The target is an antibiotic biosynthesis monooxygenase from Kutzneria, or possibly one domain of it. The binding site combines an exposed beta strand with a neighboring loop and helical surface, and the binder is a 122-residue nanobody.

Target sequence: MIVVVAEILIHTGRQELFVAACRRNFEYVLKVPGCRSLRLVRGITDPACFRIVAEWENLESLTEGFFRSEEFARWREDVSDYYVDLPVVEWTVCVE

Starting nanobody: QVQLQESGGGLVQAGDSLRLSCTTSGSISSIDDIGWFRQAPGEEREFGASIVGGFFIIYADSVKGRFTISRDNAKNTVYLQMNSLKAEDTAVYYCAAVVRNKDDPDDDTTYWGQGTQVTVSS

Computed backbone of the complex, before any changes:
């Protein structure tokens, strides 16, 4: 199980548009093989800072499946104009 | 076929900043992934930072917060802004580009630049 955290800074005045675009796309991304969960969270201290926290079965499902998928391309097109900078992504494994 | 040319390396003091540039031979938007690796003497080449698909950035833990990768599509150039340099950052820095084969995901091609030397004296 891979946990992916994407840190995303959104332009002032675009934040609600970003949230709406994520809601439109989440149901399709959740159907991509290997996607187990998908959550958008927003900073309390800095409301312009969002994080997408996602669980994927393995790194291959993410890198070879999702990143090459039409679902990712569509989501990216919907939101890329809202970014202050490109998202910064970390890939992690669960430690119990 | 992609050609990469690094520039901006040199000798600096610990704590200094330095900006590396990598110019591509064609449109940078046709490259799937582009980024920076480094190799210290006697060590294996180590990942530094990458722009993946033009969509997001990944940093190695050792440089996160100190280094910033960026690109200028009009100039077909990727930059690595290196701040708060340490002696441990001394290495040859390589620009690397990945072009993926959409018909065969196992058949990606990686292109490398010649490298630029960064030396950080303590």
């Amino acid at each position: 199980m891979i946990v992916v955290v994407a840190e995303i800074l959104i332009h002032t005045g675009r934040q609600e548009l970003f949230v709406a675009a994520c809601r439109r796309n989440f149901e399709y991304v959740l159907k991509v093989p290997g996607c187990r969960s998908l959550r958008l969270v927003r900073g309390i201290t800095d409301p312009a800072c969002f994080r997408i926290v996602a669980e994927w079965e393995n790194l291959e499902s993410l890198t070879e499946g999702f990143f090459r998928s039409e679902e990712f391309a569509r989501w990216r097109e919907d939101v890329s104009d809202y970014y202050v900078d490109l998202p910064v992504v970390e890939w992690t494994v669960c430690v119990e | 076929q992609v050609q990469l040319q690094e520039s901006g390396g040199g000798l600096v003091q610990a704590g200094d900043s330095l900006r590396l540039s990598c110019t591509t031979s064609g449109s940078i938007s046709s490259i799937d992934d582009i980024g920076w690796f480094r190799q210290a003497p006697g060590e294996e080449r180590e990942f530094g930072a990458s722009i993946v698909g033009g969509f997001f950035i990944i940093y190695a833990d050792s440089v996160k917060g100190r280094f910033t990768i960026s690109r200028d599509n009009a100039k077909n150039t990727v930059y690595l802004q290196m701040n708060s340099l340490k002696a441990e950052d001394t290495a040859v820095y390589y620009c690397a580009a990945v072009v993926r084969n959409k018909d065969d995901p196992d058949d990606d091609t990686t292109y490398w630049g010649q490298g630029t030397q960064v030396t950080v004296s303590s």

Residues are numbered sequentially along each chain, not by an antibody scheme. All structures and binding effects here are computed rather than measured.

In the starting model, the nanobody's CDR2 runs alongside the target strand, with I57 making backbone hydrogen bonds to target P87 and V89. Binder F56 sits against a hydrophobic patch formed by target F67, F72, P87 and V89. Salt bridges link D108 in CDR3 to target R68, and framework K64 to target E90. Each round mutates the best design so far, called the reference.

What does F55->Q + P105->Y do to the starting design? Predicted affinity is about unchanged, so the reference stays. In CDR2, Q55 trades packing on target R76 for contact with F72 and hydrogen bonds to S80 and Y83. In CDR3, Y105 rests against target R68, which proline only grazes. The new contacts bring no clear net gain.

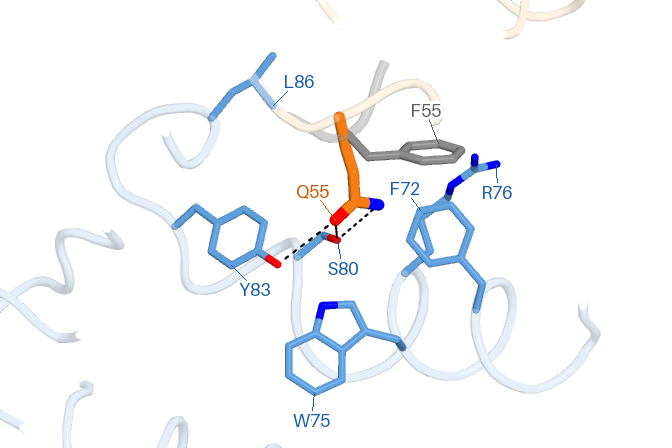
F55->Q, with the old side chain in gray, the new one in orange, and target residues including F72, R76, S80 and Y83 in blue. These views use one predicted model apiece and draw its polar contacts as dashes; the text counts only contacts that most of the models share.

How about F56->W + I58->V, both in CDR2? Predicted affinity falls. W56 keeps the phenylalanine's contacts and also reaches target W91, but the shorter V58 loses most of its packing on W91. That loss may outweigh what the larger ring adds.

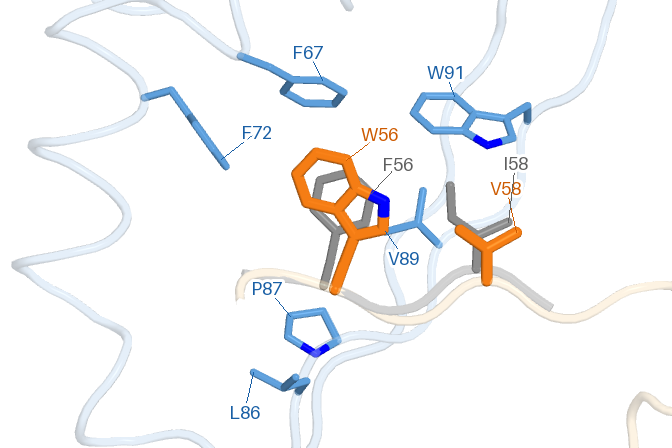
F56->W + I58->V beside target F67, F72, P87, V89 and W91.

What happens with F55->D + R100->Y? The pair is predicted to stabilize the complex and becomes the reference. D55 still packs on target R76 and adds a salt bridge to it. In CDR3, Y100 lies against target R68, replacing a positive charge close to that arginine. Both mutations plausibly suit this positively charged surface, though their contributions can't be separated. Binder V52, I57 and I58 also gain packing on target F67, V88 and V89, respectively.

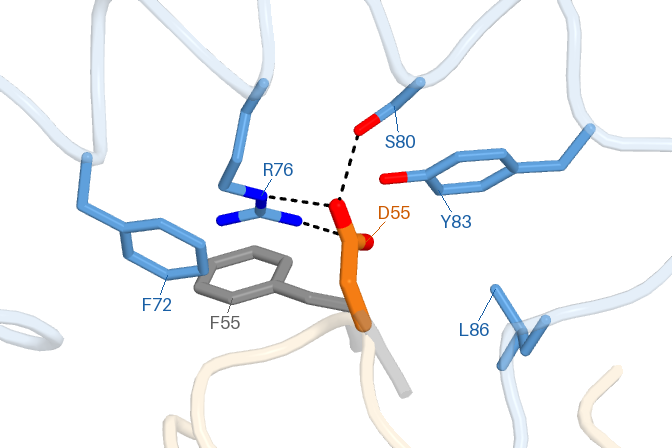
F55->D near target F72, R76, S80 and L86.

Where does I58->Q + P105->A lead? To a fall in predicted affinity. Q58 still meets target V89 and W91, but a polar amide probably suits them less well than isoleucine. A105 nearly loses proline's contact with target E64, and binder D108 loses its salt bridge to R68.

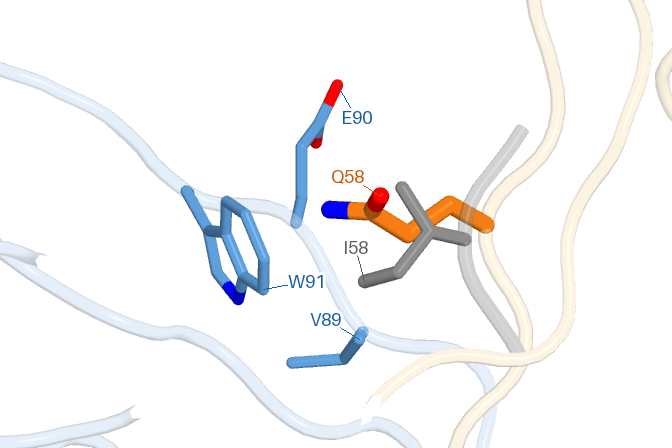
I58->Q beside target V89, E90 and W91.

What about I57->F + D108->Y? Predicted affinity falls sharply, and the model finds no reliable binding arrangement. In the reference, I57 pairs with the target strand and packs on its L86 and V88. A bulky ring may fit poorly there, and tyrosine cannot replace D108's salt bridge to target R68.

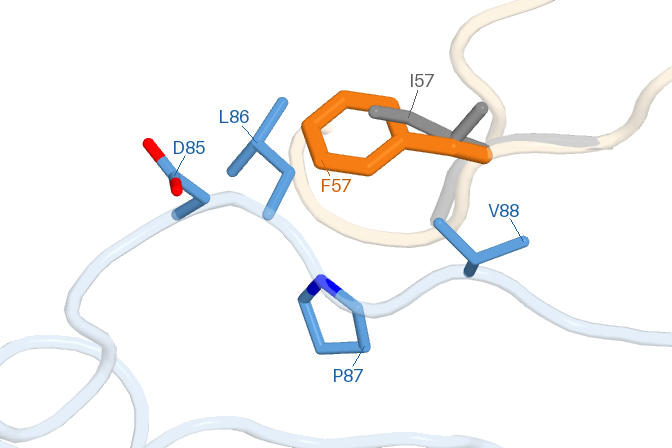
I57->F, laid onto the reference pose, with target L86, P87 and V88.

How does G54->E + I57->V fare? It is predicted to destabilize the complex greatly, leaving the binder's placement uncertain. G54 only brushes target R76, but its flexibility may matter to the CDR2 turn. Valine at 57 also offers less surface to target L86 and V88.

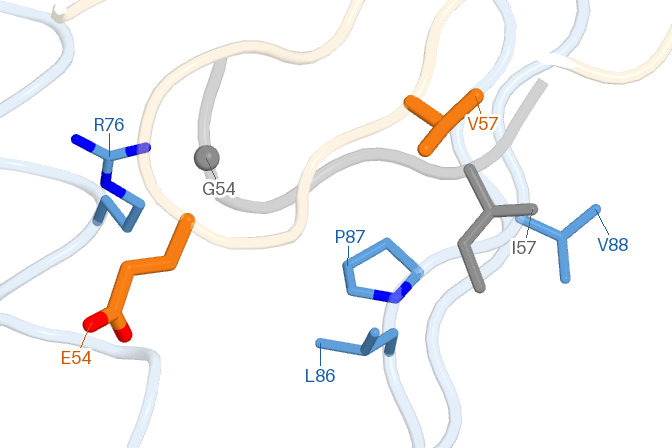
G54->E + I57->V near target R76, L86, P87 and V88.

And G54->R + I58->L? Predicted affinity falls steeply, with no dependable pose to inspect. Arginine could bring a positive charge near target R76, while leucine's different branching could disturb the packing on target V89 and W91.

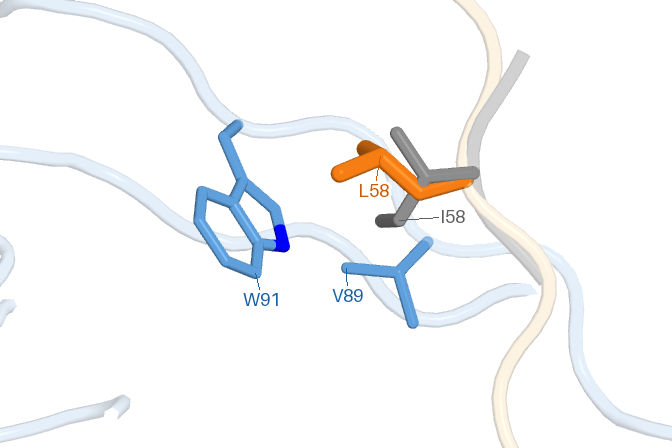
I58->L beside target V89 and W91.

What comes of D55->E + F56->T? A large fall in predicted affinity, and an unresolved binding geometry. Glutamate keeps the charge that pairs with target R76 but lengthens its reach. Threonine removes the ring covering target F67, F72, P87 and V89, which seems the likelier cost.

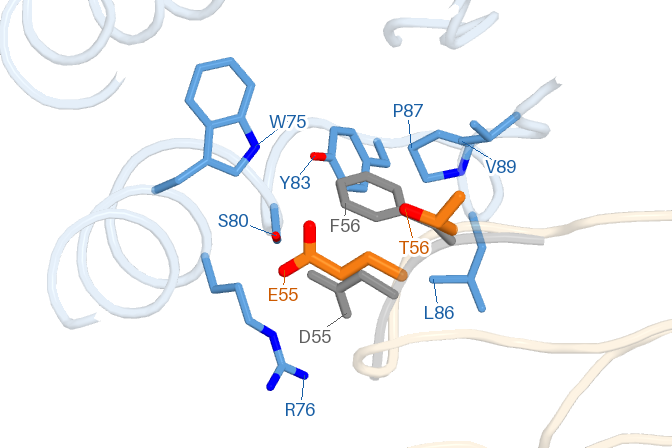
D55->E + F56->T, laid onto the reference pose, with target R76, L86, P87 and V89.

Does G53->Y + P105->G shift the balance? Predicted affinity holds roughly steady, and the reference stands. Where glycine makes little contact, Y53 in CDR2 packs on target T63, F67, R68 and W91, with a backbone hydrogen bond to R76. Losses may offset this: position 105 leaves target E64, D55 loses its salt bridge, and binder V52 and I58 give up some packing.

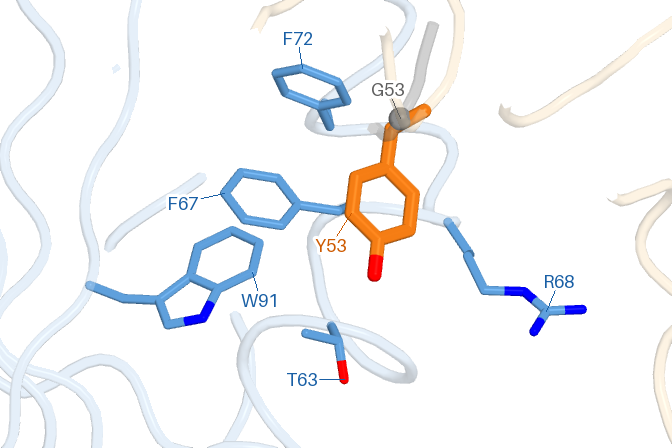
G53->Y among target T63, F67, R68, F72 and W91.

What does N101->W + P105->E do in CDR3? It is predicted to strongly destabilize the complex. Tryptophan, like asparagine, only grazes target R68, and E105 loses proline's packing on target E64. Glycine loses that contact too without a net penalty, so the contacts alone don't explain the drop. Repulsion from E64 is one possibility.

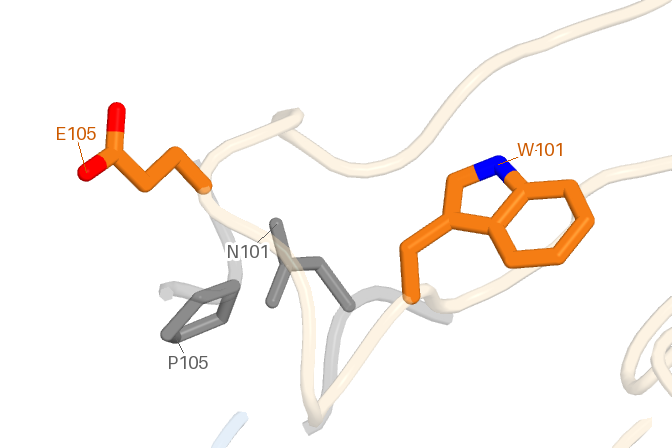
N101->W + P105->E, with the old binder laid onto the new pose and no target residue near enough to draw.

How does I58->F + Y100->F compare? Predicted affinity falls far below the reference, and no trustworthy pose emerges. A ring at 58 may crowd target V89 and W91, while F100 lacks the hydroxyl of the tyrosine that rests on target R68. Either could contribute.

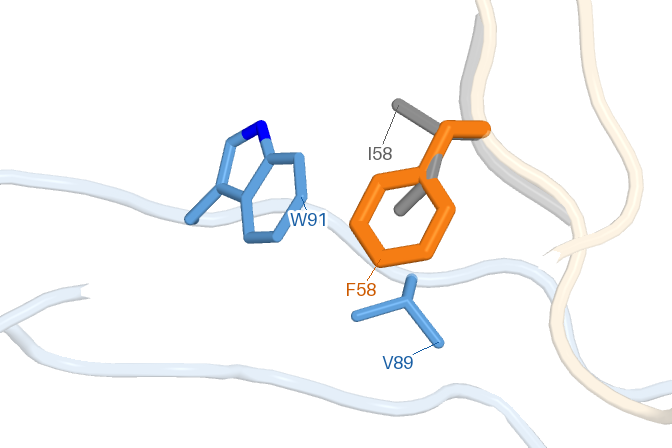
I58->F next to target V89 and W91.

What follows from G53->A + D55->V? Predicted affinity falls markedly. A53 turns glycine's glancing contacts with target F67 and F72 into packing. V55 packs on target F72 and R76 but cannot form a salt bridge. The missing charge is a plausible cause, though this pair doesn't isolate it.

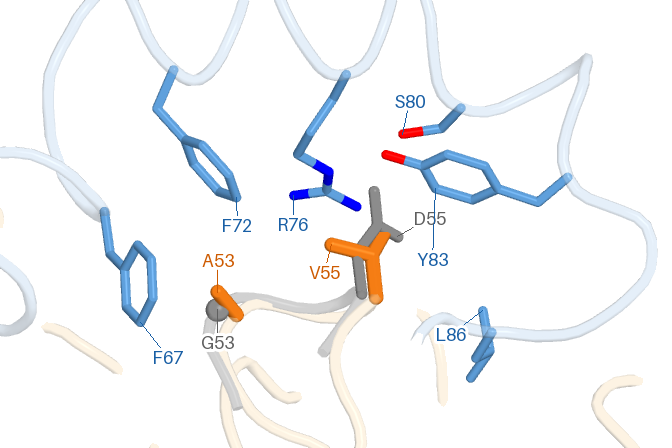
G53->A + D55->V near target F67, F72 and R76.

What is the effect of V52->S + D108->L? The pair is predicted to destabilize the complex severely, and the binder can't be placed with confidence. Serine puts a small polar group where valine meets target F67, and leucine removes the charge paired with target R68. Both appear to be chemical mismatches.

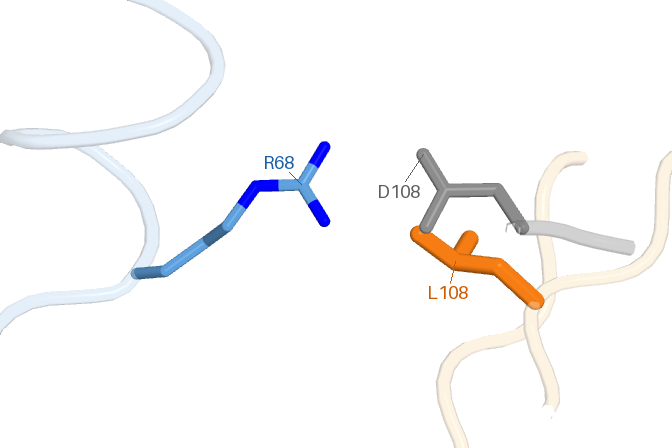
D108->L, laid onto the reference pose, beside target R68.

How does the complex respond to I57->L + Y100->N? Its predicted affinity falls a long way. L57 retains the strand hydrogen bonds and packing on target L86 and V88, but N100 hardly reaches target R68. Binder I51, V52 and P105 also lose packing, suggesting a wider loosening of the interface.

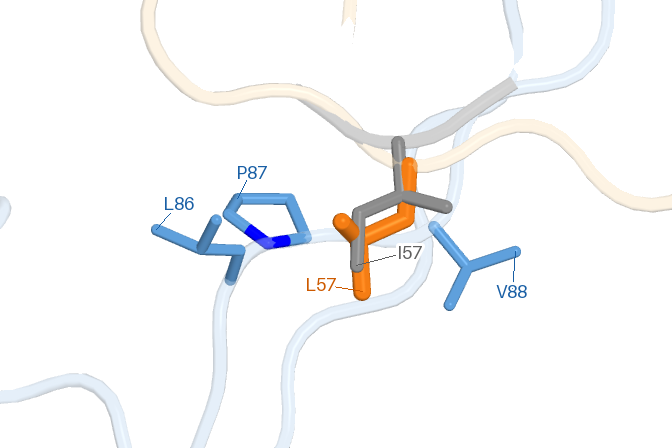
I57->L alongside target L86, P87 and V88.

What about V52->I + G53->A? Predicted affinity rises, and this becomes the reference. Position 52 shifts its packing from target F67 to W91, while A53 settles against F67 and F72. Together they seem to cover the aromatic patch more fully. The same alanine fares badly alongside D55->V, so its surroundings probably matter.

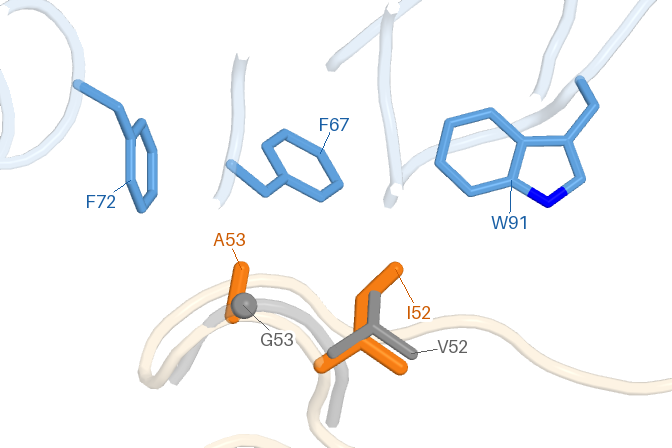
V52->I + G53->A beside target F67, F72 and W91.

Where does I52->V + N101->D leave things? Predicted affinity falls substantially. V52 has no stable target contact in place of isoleucine's packing on W91, and D101 loses the backbone hydrogen bond that N101 makes to target R68 in this reference. Binder A53 and D55 lose packing too. A53 may need I52 beside it, although the CDR3 mutation could also be responsible.

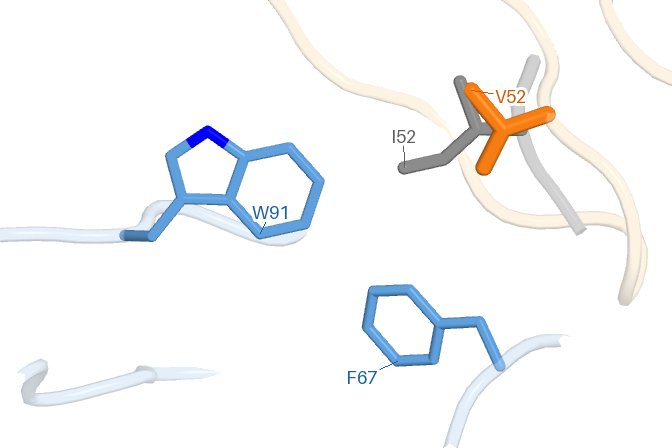
I52->V near target F67 and W91.

The best design overall carries V52->I + G53->A + F55->D + R100->Y. Its predicted affinity is far above that of the start, and its interface is modelled with confidence.

Final nanobody: QVQLQESGGGLVQAGDSLRLSCTTSGSISSIDDIGWFRQAPGEEREFGASIIAGDFIIYADSVKGRFTISRDNAKNTVYLQMNSLKAEDTAVYYCAAVVYNKDDPDDDTTYWGQGTQVTVSS

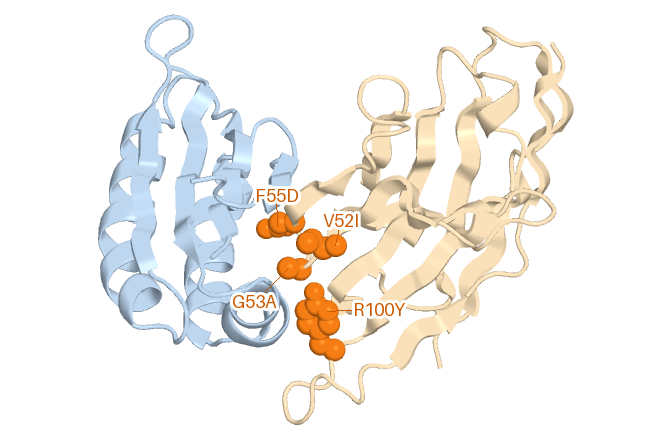
The final complex, with the target in pale blue, the binder in pale orange and the side chains that differ from the start as orange spheres.

For this target, the predictions favor a CDR2 that pairs its backbone with target P87 and V89 and covers the nearby hydrophobic surface. Binder F56 supplies a ring against target F67 and F72, while I57 packs on target L86 and V88, and I58 on V89 and W91. Binder I52 with a small A53 extends that cover. Around the target's arginines, the favored residues are an acidic D55 facing R76, and an aromatic Y100 and acidic D108 facing R68. Binder N101 adds a backbone hydrogen bond to R68, and K64 keeps its salt bridge to target E90.

The predictions argue against placing positive charge beside those arginines or swapping their acidic partners for hydrophobic residues. They also favor keeping binder G54, F56, I57, I58 and N101: every variant that changes one has lower predicted affinity, even when the swap is conservative. Because the mutations come in pairs, these preferences are firmer for the combination than for any single residue.